Minibinder mutations against a CheB-type methylesterase domain

A tryptophan, set on a helix with two phenylalanines, is the landmark of this site on the CheB-type methylesterase domain of protein-glutamate methylesterase/protein-glutamine glutaminase 3 from Anaeromyxobacter dehalogenans. The binder is a helical protein of 65 residues. Nothing here is measured: structures and binding effects alike are computational predictions.

Target sequence: DVPRGRVVAVAASTGGPAALQRILARLPAALPAPLLVVQHIALGFAEGFARWLASAGPLPARVARDGLLLEPGVVHVAPDDRHLGVSADGTRATVTDAAPVGGFRPSGTPLFRSVAAAYGAGAVGVILSGMGRDGVEGLADLRRAGGRVVAQEAASCAVDGMPGAARAAGLADAVLAPDAIADRLALWLRR

Starting binder: SLEEIFRKIRERLGDELFEKLFEFYEKYRVEGNLAIDFSDALNFVVSDYEERKRLFFKIKEVLEE

A model of the two together, with the target as the first chain:
């Protein structure tokens, strides 16, 4: 395995926007990793969501395009009805039309699997408020690859399905409210 | 005005659905974007994907007036 730096991958659903707003407002402008975000959101609204995320804090945010270079400190949002991932060498976004996973496209699971494969121990997985368990199987792969996992704590969730499932599966290295997640990411991403 | 926007949304969706969405909105609203708030509320209240899509379109029409 060749070291490829660091990456943050996020999966969220119901209650995710509020959690993301708090996290992004608190992250430093000089974050030394790209952030890739899968948020289950209304079809046709990914661009509006990305613009809103960019307004939440100091990091620019945009909807990912297939082949786009992944730069540190930039938030990349999954496009409508597509899966987001990273290239095998970790340098570029991938956007694919593979079948839905567990009924979801975008799904957190293929995102987490791709960053696990490309970044190994350099990957950080974040699972936030949402119904169901999307992302959990991908976090298992990410953890197996040496990556670290943070799950949103129950009291701070609108719906403690996705993070609750990750915690029940023993996958979380940290269980934190959104502000503390931001602090932990900044800490974990220091060189 | 915000009250006028909410009244128009209520008219489009009906009282019962609006009250469920509004309850979620009040508790979990974000700063600066009602479209995100109602998209998120719809994810909580309405399980059917096609119904959520149709309802969100109605809300967007009010927000874009």
């Amino acid at each position: 395995d060749v070291p490829r730096g660091r990456v943050v991958a996020v999966a969220a659903s119901t209650g995710g926007p509020a959690a993301l707003q708090r996290i992004l407002a608190r992250l430093p402008a000089a974050l030394p990793a790209p952030l890739l975000v899968v948020q289950h959101i209304a079809l046709g609204f990914a661009e509006g969501f990305a613009r809103w995320l960019a307004s939440a804090g100091p990091l620019p945010a945009r909807v990912a395009r297939d082949g786009l270079l992944l730069e540190p400190g930039v938030v990349h949002v999954a496009p409508d009805d597509r899966h987001l991932g990273v290239s095998a060498d970790g340098t570029r976004a991938t956007v694919t039309d593979a079948a839905p996973v567990g009924g979801f496209r975008p799904s957190g699971t293929p995102l987490f699997r791709s960053v696990a494969a490309a970044y190994g121990a350099g990957a950080v997985g974040v699972i936030l408020s949402g119904m169901g368990r999307d992302g959990v199987e991908g976090l298992a792969d990410l953890r197996r690859a040496g990556g670290r996992v943070v799950a949103q704590e129950a009291a701070s969730c609108a719906v403690d399905g996705m993070p609750g499932a990750a915690r029940a599966a023993g996958l979380a290295d940290a269980v934190l409210a959104p502000d503390a997640i931001a602090d932990r990411l900044a800490l974990w991403l220091r060189r | 005005s915000l009250e006028e926007i909410f009244r128009k949304i209520r008219e489009r969706l009906g009282d019962e659905l609006f009250e469920k969405l509004f309850e979620f909105y009040e508790k979990y609203r974000v700063e600066g974007n009602l479209a995100i708030d109602f998209s998120d509320a719809l994810n909580f209240v309405v399980s059917d994907y096609e119904e959520r899509k149709r309802l969100f379109f109605k809300i967007k029409e009010v927000l874009e007036e």

The target's Trp52, Phe45 and Phe49 form a hydrophobic patch with Pro17, bordered by loops carrying Thr14, Gly15 and His40 to Leu43. All mutations are in the binder. Each mutant is made from and compared with the reference, meaning the best design so far.

1. Asn43Pro/Phe56Trp. Asn43, on helix 3, hydrogen-bonds to the backbone of target His40, while Phe56, on helix 4, rests against target Ala42 and Phe45. With both mutations in place, the target is predicted to be engaged less well than by the reference. Pro43 only grazes target Thr14 and Met131, and Trp56 trades Phe45 for a hydrogen bond to the target's Leu43 backbone. Binder Glu31 also loses its backbone hydrogen bonds, and binder Phe44 leaves target Thr14. Proline may distort the helix, but either mutation could be responsible.

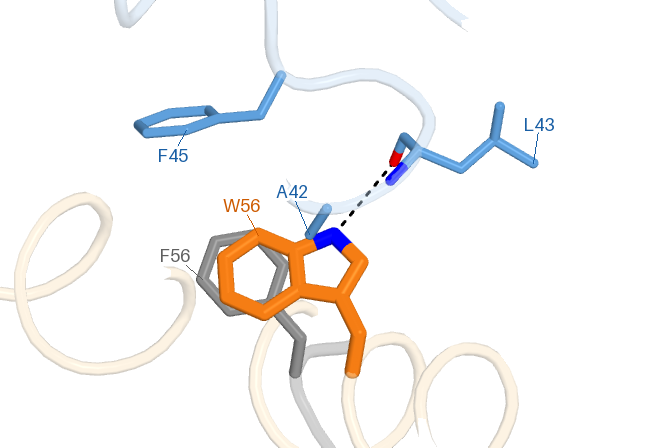
Phe56Trp beside target Ala42, Leu43 and Phe45, with the old side chain gray, the new one orange and target residues blue. The close-ups each come from a single predicted structure, whose polar contacts are dashed; the text goes by what most predictions agree on, which may be fewer bonds.

2. Tyr28His/Ser39Asp. Tyr28, on helix 2, touches target Ala158, and Ser39, on helix 3, hydrogen-bonds to the backbone of target Ala42. If you make this pair, predicted binding goes up, and the mutant becomes the reference. His28 keeps the Ala158 contact. Asp39 keeps the hydrogen bond and also lies against target Ile41, Ala42 and Phe45. That closer fit may help, though this comparison cannot separate the two mutations.

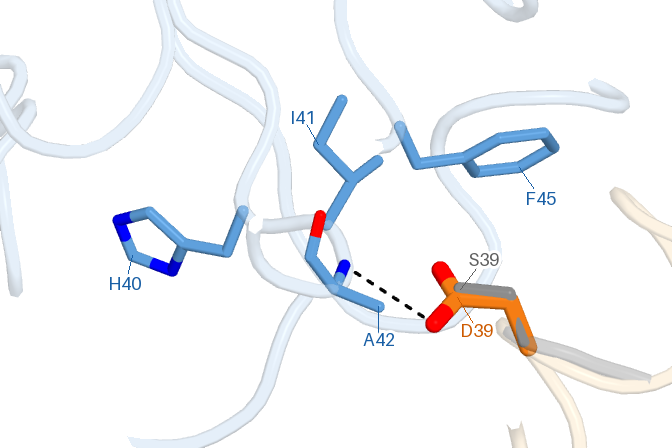
Ser39Asp with target His40, Ile41, Ala42 and Phe45.

3. Ile36Phe/Asp40Glu. Both sit on helix 3. Ile36 meets target Pro17, Phe45, Phe49 and Trp52, while Asp40 touches target Thr14 and Pro17 and hydrogen-bonds to the Gly15 backbone. The model estimates that the pair greatly diminishes binding. No reliable placement of the binder emerges. Both side chains grow, so crowding at either position is plausible.

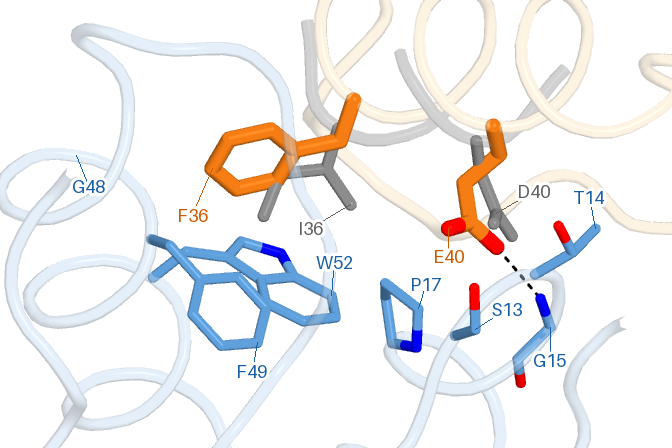
Ile36Phe/Asp40Glu near target Thr14, Gly15, Pro17, Phe49 and Trp52.

4. Val30Met/Asp40Asn. Val30, in the loop before helix 3, contacts target Pro17, Ala18 and Trp52, and Asp40 bonds to the target's Gly15 backbone. When you put these mutations into the binder, predicted affinity falls sharply. The binding geometry becomes uncertain. Methionine may be too long, or asparagine may lack a charge that suits the backbone NH groups of this glycine-rich target loop.

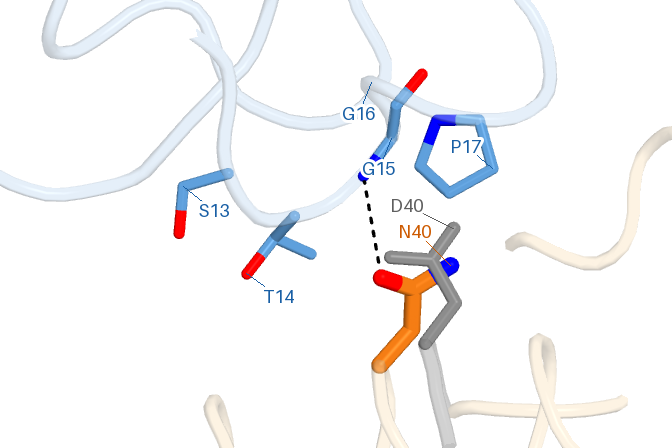
Asp40Asn beside the target stretch from Ser13 to Pro17.

5. Phe44Arg. Phe44, on helix 3, lies against target Thr14, Met131 and Val159. Predicted affinity after this mutation stands below that of the reference. Arg44 retains only Thr14, and binder Asp39 no longer nestles against target Ala42. A flexible, charged side chain probably covers the greasy methionine and valine less well than a phenyl ring.

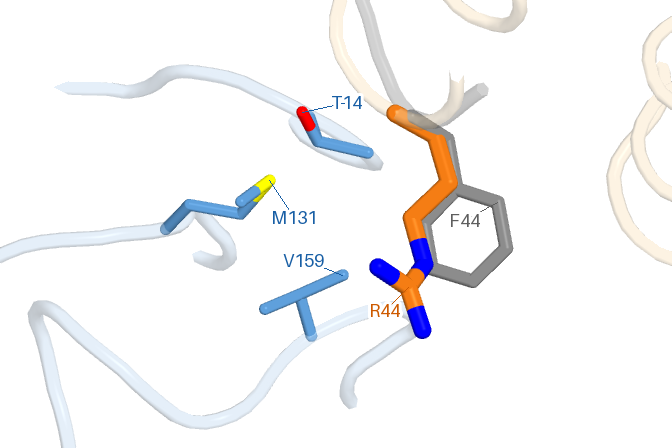
Phe44Arg with target Thr14, Met131 and Val159.

6. Phe56Tyr. This adds a hydroxyl to the ring that meets target Ala42 and Phe45. The computed binding call is much weaker than for the reference. Tyr56 keeps both partners, but binder Asn43 loses its hydrogen bond to target His40. The hydroxyl may nudge the binder out of position, although the local contacts do not explain so large a drop.

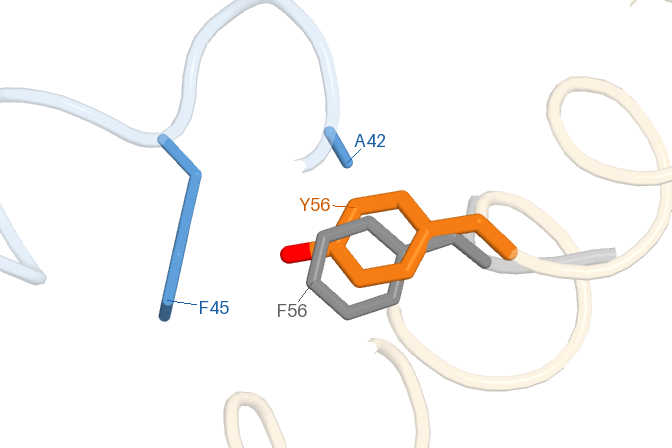
Phe56Tyr with target Ala42 and Phe45.

7. Gly32Trp/Phe56Tyr. Gly32, in the loop before helix 3, only brushes target Trp52, and Phe56 leans on target Ala42 and Phe45. With this pair in place, modelled engagement of the target is far poorer than the reference's. The model finds no convincing complex. Replacing a loop glycine can strain the backbone, but Phe56Tyr is costly alone, so the tryptophan's share is unknown.

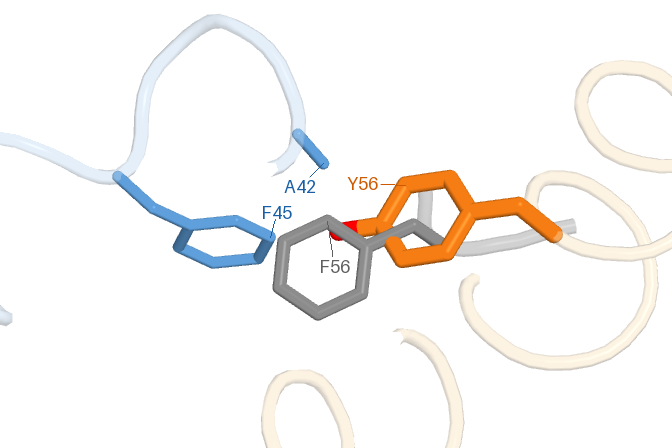
The Phe56Tyr mutation of this pair, near target Ala42 and Phe45.

8. Asp39Gly/Phe56Met. Asp39 and Phe56 both touch target Ala42 and Phe45, with Asp39 adding target Ile41 and the Ala42 hydrogen bond. If you make both mutations, expected binding goes down steeply. The binder's position cannot be assigned with confidence. Glycine removes a side chain and tends to loosen helices, and methionine removes a flat ring, so the same target surface may lose support from two sides.

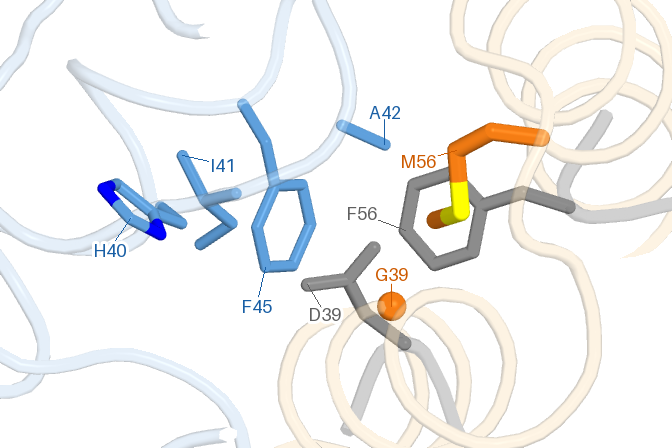
Asp39Gly/Phe56Met around target His40, Ile41, Ala42 and Phe45.

9. Asp39Ser. This restores the starting serine, while keeping His28, where aspartate meets target Ile41, Ala42 and Phe45. The model estimates that the reversal diminishes binding. Ser39 still hydrogen-bonds to the target's Ala42 backbone but makes none of the other contacts. This isolates a benefit of Asp39, probably from its snugger fit and perhaps its charge.

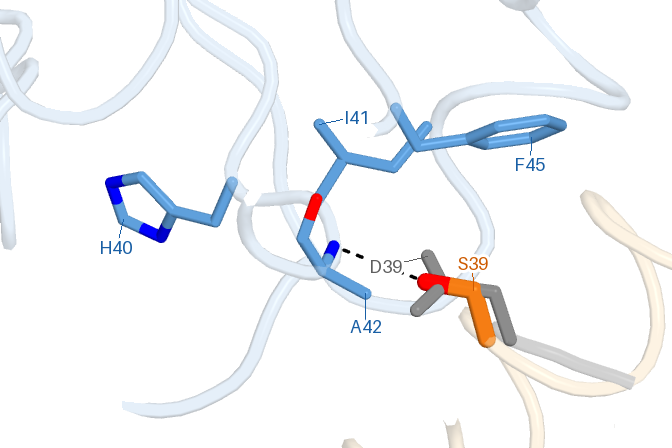
Asp39Ser beside target His40, Ile41, Ala42 and Phe45.

10. Asp39Glu/Asn43His. These residues, a helical turn apart, hydrogen-bond to the backbone of target Ala42 and His40, respectively. When you put in both mutations, predicted affinity falls a long way. Glu39 reproduces the aspartate's contacts, whereas His43 loses the hydrogen bond and only skims target Thr14, His40, Ile41 and Met131. The missing bond is a likely cause, but the longer glutamate cannot be cleared.

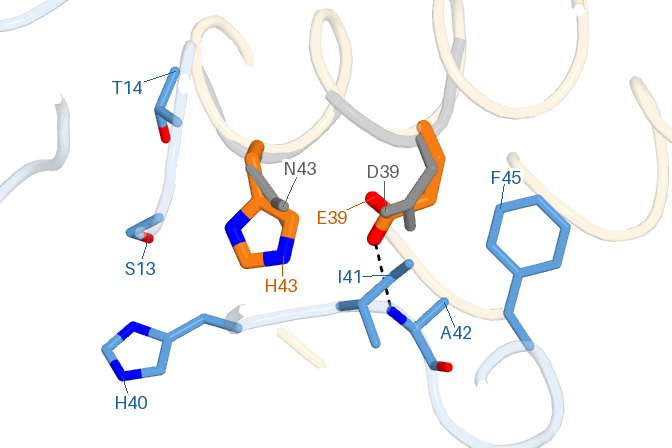
Asp39Glu/Asn43His near target Thr14, His40, Ile41, Ala42 and Phe45.

11. Asp15Glu/Val30Asn. Asp15, on helix 2, has no lasting contact with the target, while Val30 sits against target Pro17, Ala18 and Trp52. Computed affinity after these mutations stands far below that of the reference. No dependable binding arrangement is found. A polar amide facing nonpolar partners makes Asn30 the likelier cause, though it is not tested alone.

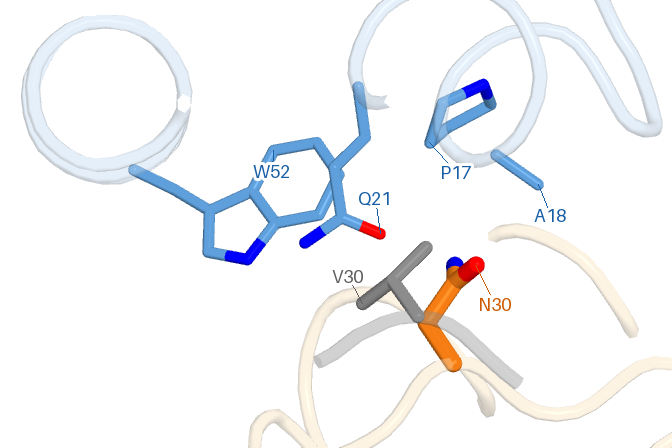
Val30Asn with target Pro17, Ala18, Gln21 and Trp52.

12. Ile36Met. The branched isoleucine occupies the patch of target Pro17, Phe45, Phe49 and Trp52. The predicted binding call for methionine is greatly weakened relative to the reference. Met36 touches the same residues, yet binder Asn43 loses its bond to target His40. The longer side chain may hold helix 3 away from its preferred seat.

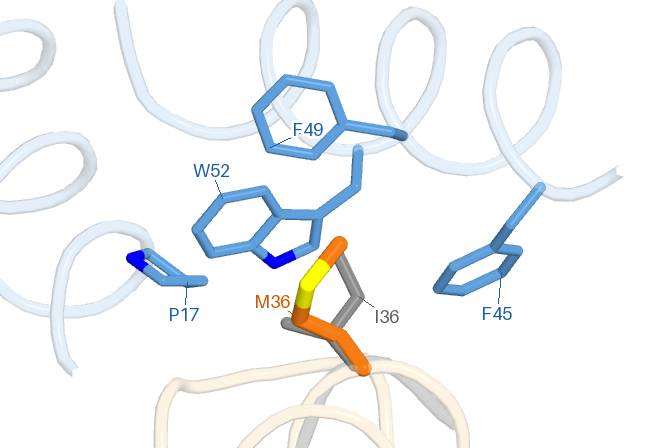
Ile36Met among target Pro17, Phe45, Phe49 and Trp52.

13. Glu31Lys/Phe44His. Loop residue Glu31 uses its backbone to hydrogen-bond to target Gln21 and Trp52, and Phe44 covers target Thr14, Met131 and Val159. With both mutations in place, the target is expected to be engaged much less well. Lys31 bonds to and lies against Gln21 but loses Trp52, and His44 keeps only Thr14. As with arginine, a polar residue at 44 gives up the greasy partners, although the charge reversal at 31 may matter too.

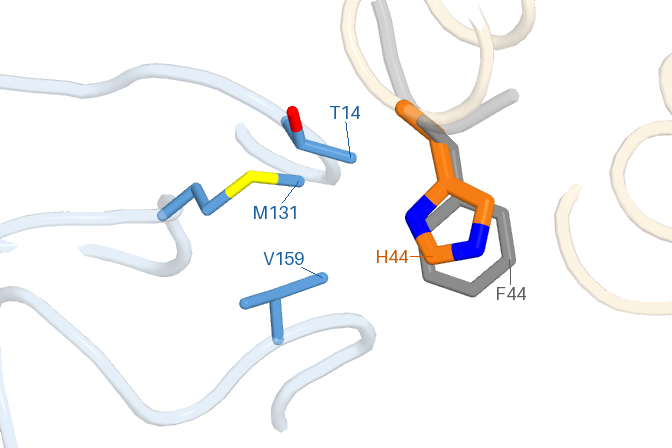
Phe44His with target Thr14, Met131 and Val159.

14. Val30Asp. This puts a carboxylate where valine meets target Pro17, Ala18 and Trp52. If you make this one mutation, predicted binding drops heavily. The model cannot settle on a bound position. Burying a charge against nonpolar groups is probably expensive, which also fits the suspicion about Asn30.

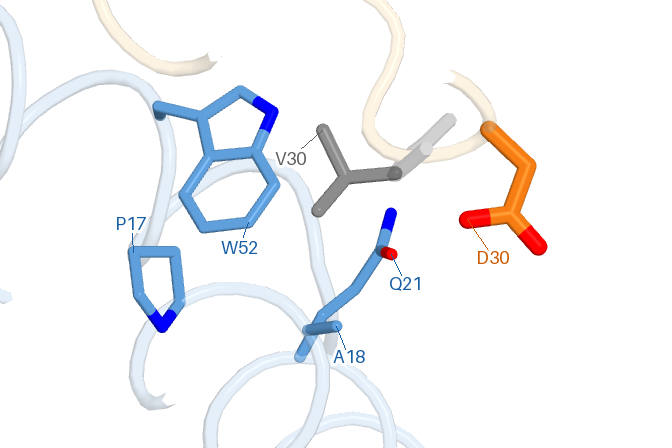
Val30Asp beside target Pro17, Ala18, Gln21 and Trp52.

15. Ile36Trp. The largest side chain replaces the isoleucine that contacts target Pro17, Phe45, Phe49 and Trp52. The model estimates a severe loss of binding. It offers no trustworthy structure for the complex. The patch is aromatic, but it apparently has no room for an indole ring from the binder.

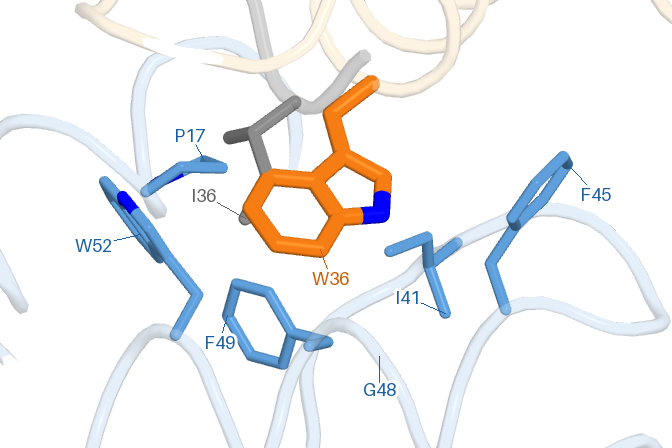
Ile36Trp near target Pro17, Ile41, Phe45, Phe49 and Trp52.

16. Ile36Val. This removes one methyl group from the side chain facing target Pro17, Phe45, Phe49 and Trp52. When you put it into the binder, predicted affinity rises, and this mutant becomes the reference. Val36 keeps all of those partners, although binder Asp39 stops resting against target Ala42 while still bonding to its backbone. The contacts alone do not explain the gain. A compact side chain may let the helix sit more comfortably, consistent with the poor showing of methionine, phenylalanine and tryptophan.

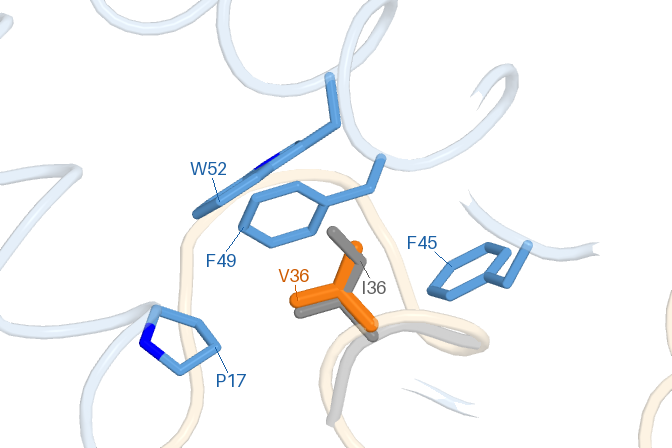
Ile36Val among target Pro17, Phe45, Phe49 and Trp52.

17. Phe56Val. A small branched side chain replaces the ring on target Ala42 and Phe45. Modelled affinity after this mutation stands far below that of the reference. Val56 still reaches both, and binder Asp39 regains its packing against Ala42, but binder Val36 loses target Phe45, Phe49 and Trp52. The binder seems to tilt, suggesting that the size and shape of Phe56 help to seat helix 3.

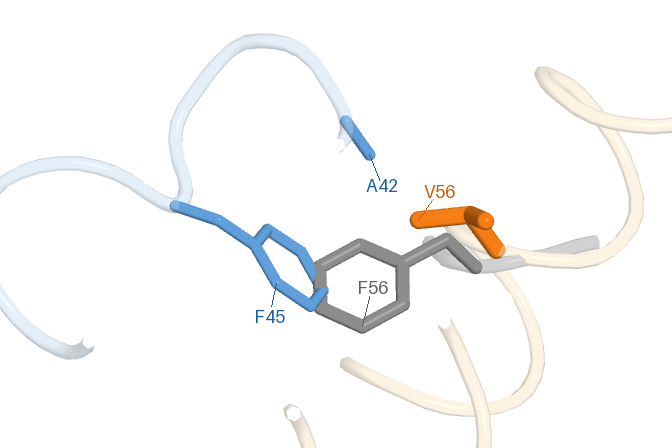
Phe56Val with target Ala42 and Phe45.

The best design overall is mutant 16, which carries Tyr28His/Ile36Val/Ser39Asp and is predicted, with a confidently modelled interface, to bind far better than the starting binder.

Final binder: SLEEIFRKIRERLGDELFEKLFEFYEKHRVEGNLAVDFDDALNFVVSDYEERKRLFFKIKEVLEE

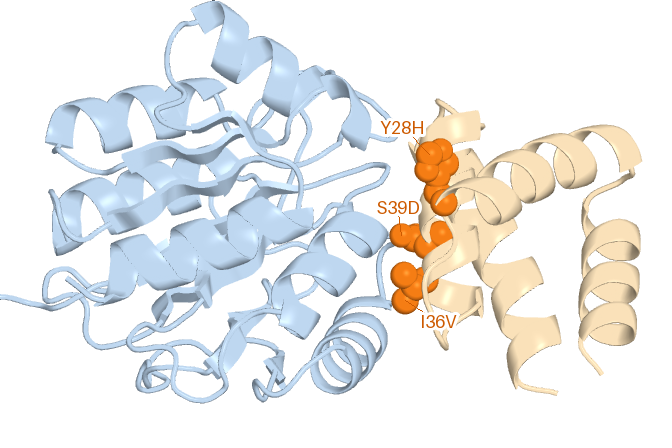
The whole final complex, with the target pale blue, the binder pale orange and side chains that differ from the start as orange spheres.

For this target, the predictions favor compact hydrophobic side chains at the center of the interface: binder Val36 on the target's aromatic patch and binder Val30 against target Pro17, Ala18 and Trp52. On the flanks they favor phenylalanine, at binder position 44 for target Met131 and Val159, and at 56 for target Ala42 and Phe45.

The target's loop backbone appears to suit short polar side chains. Binder Asp39 bonds to target Ala42 and is favored over serine. Binder Asp40 and Asn43, which bond to target Gly15 and His40, look worth keeping, though they are only ever changed in pairs with other positions. The preference at 28 remains unresolved. The predictions argue against long or bulky residues at 36, charged or polar ones at 30 and 44, and even the added hydroxyl of tyrosine at 56.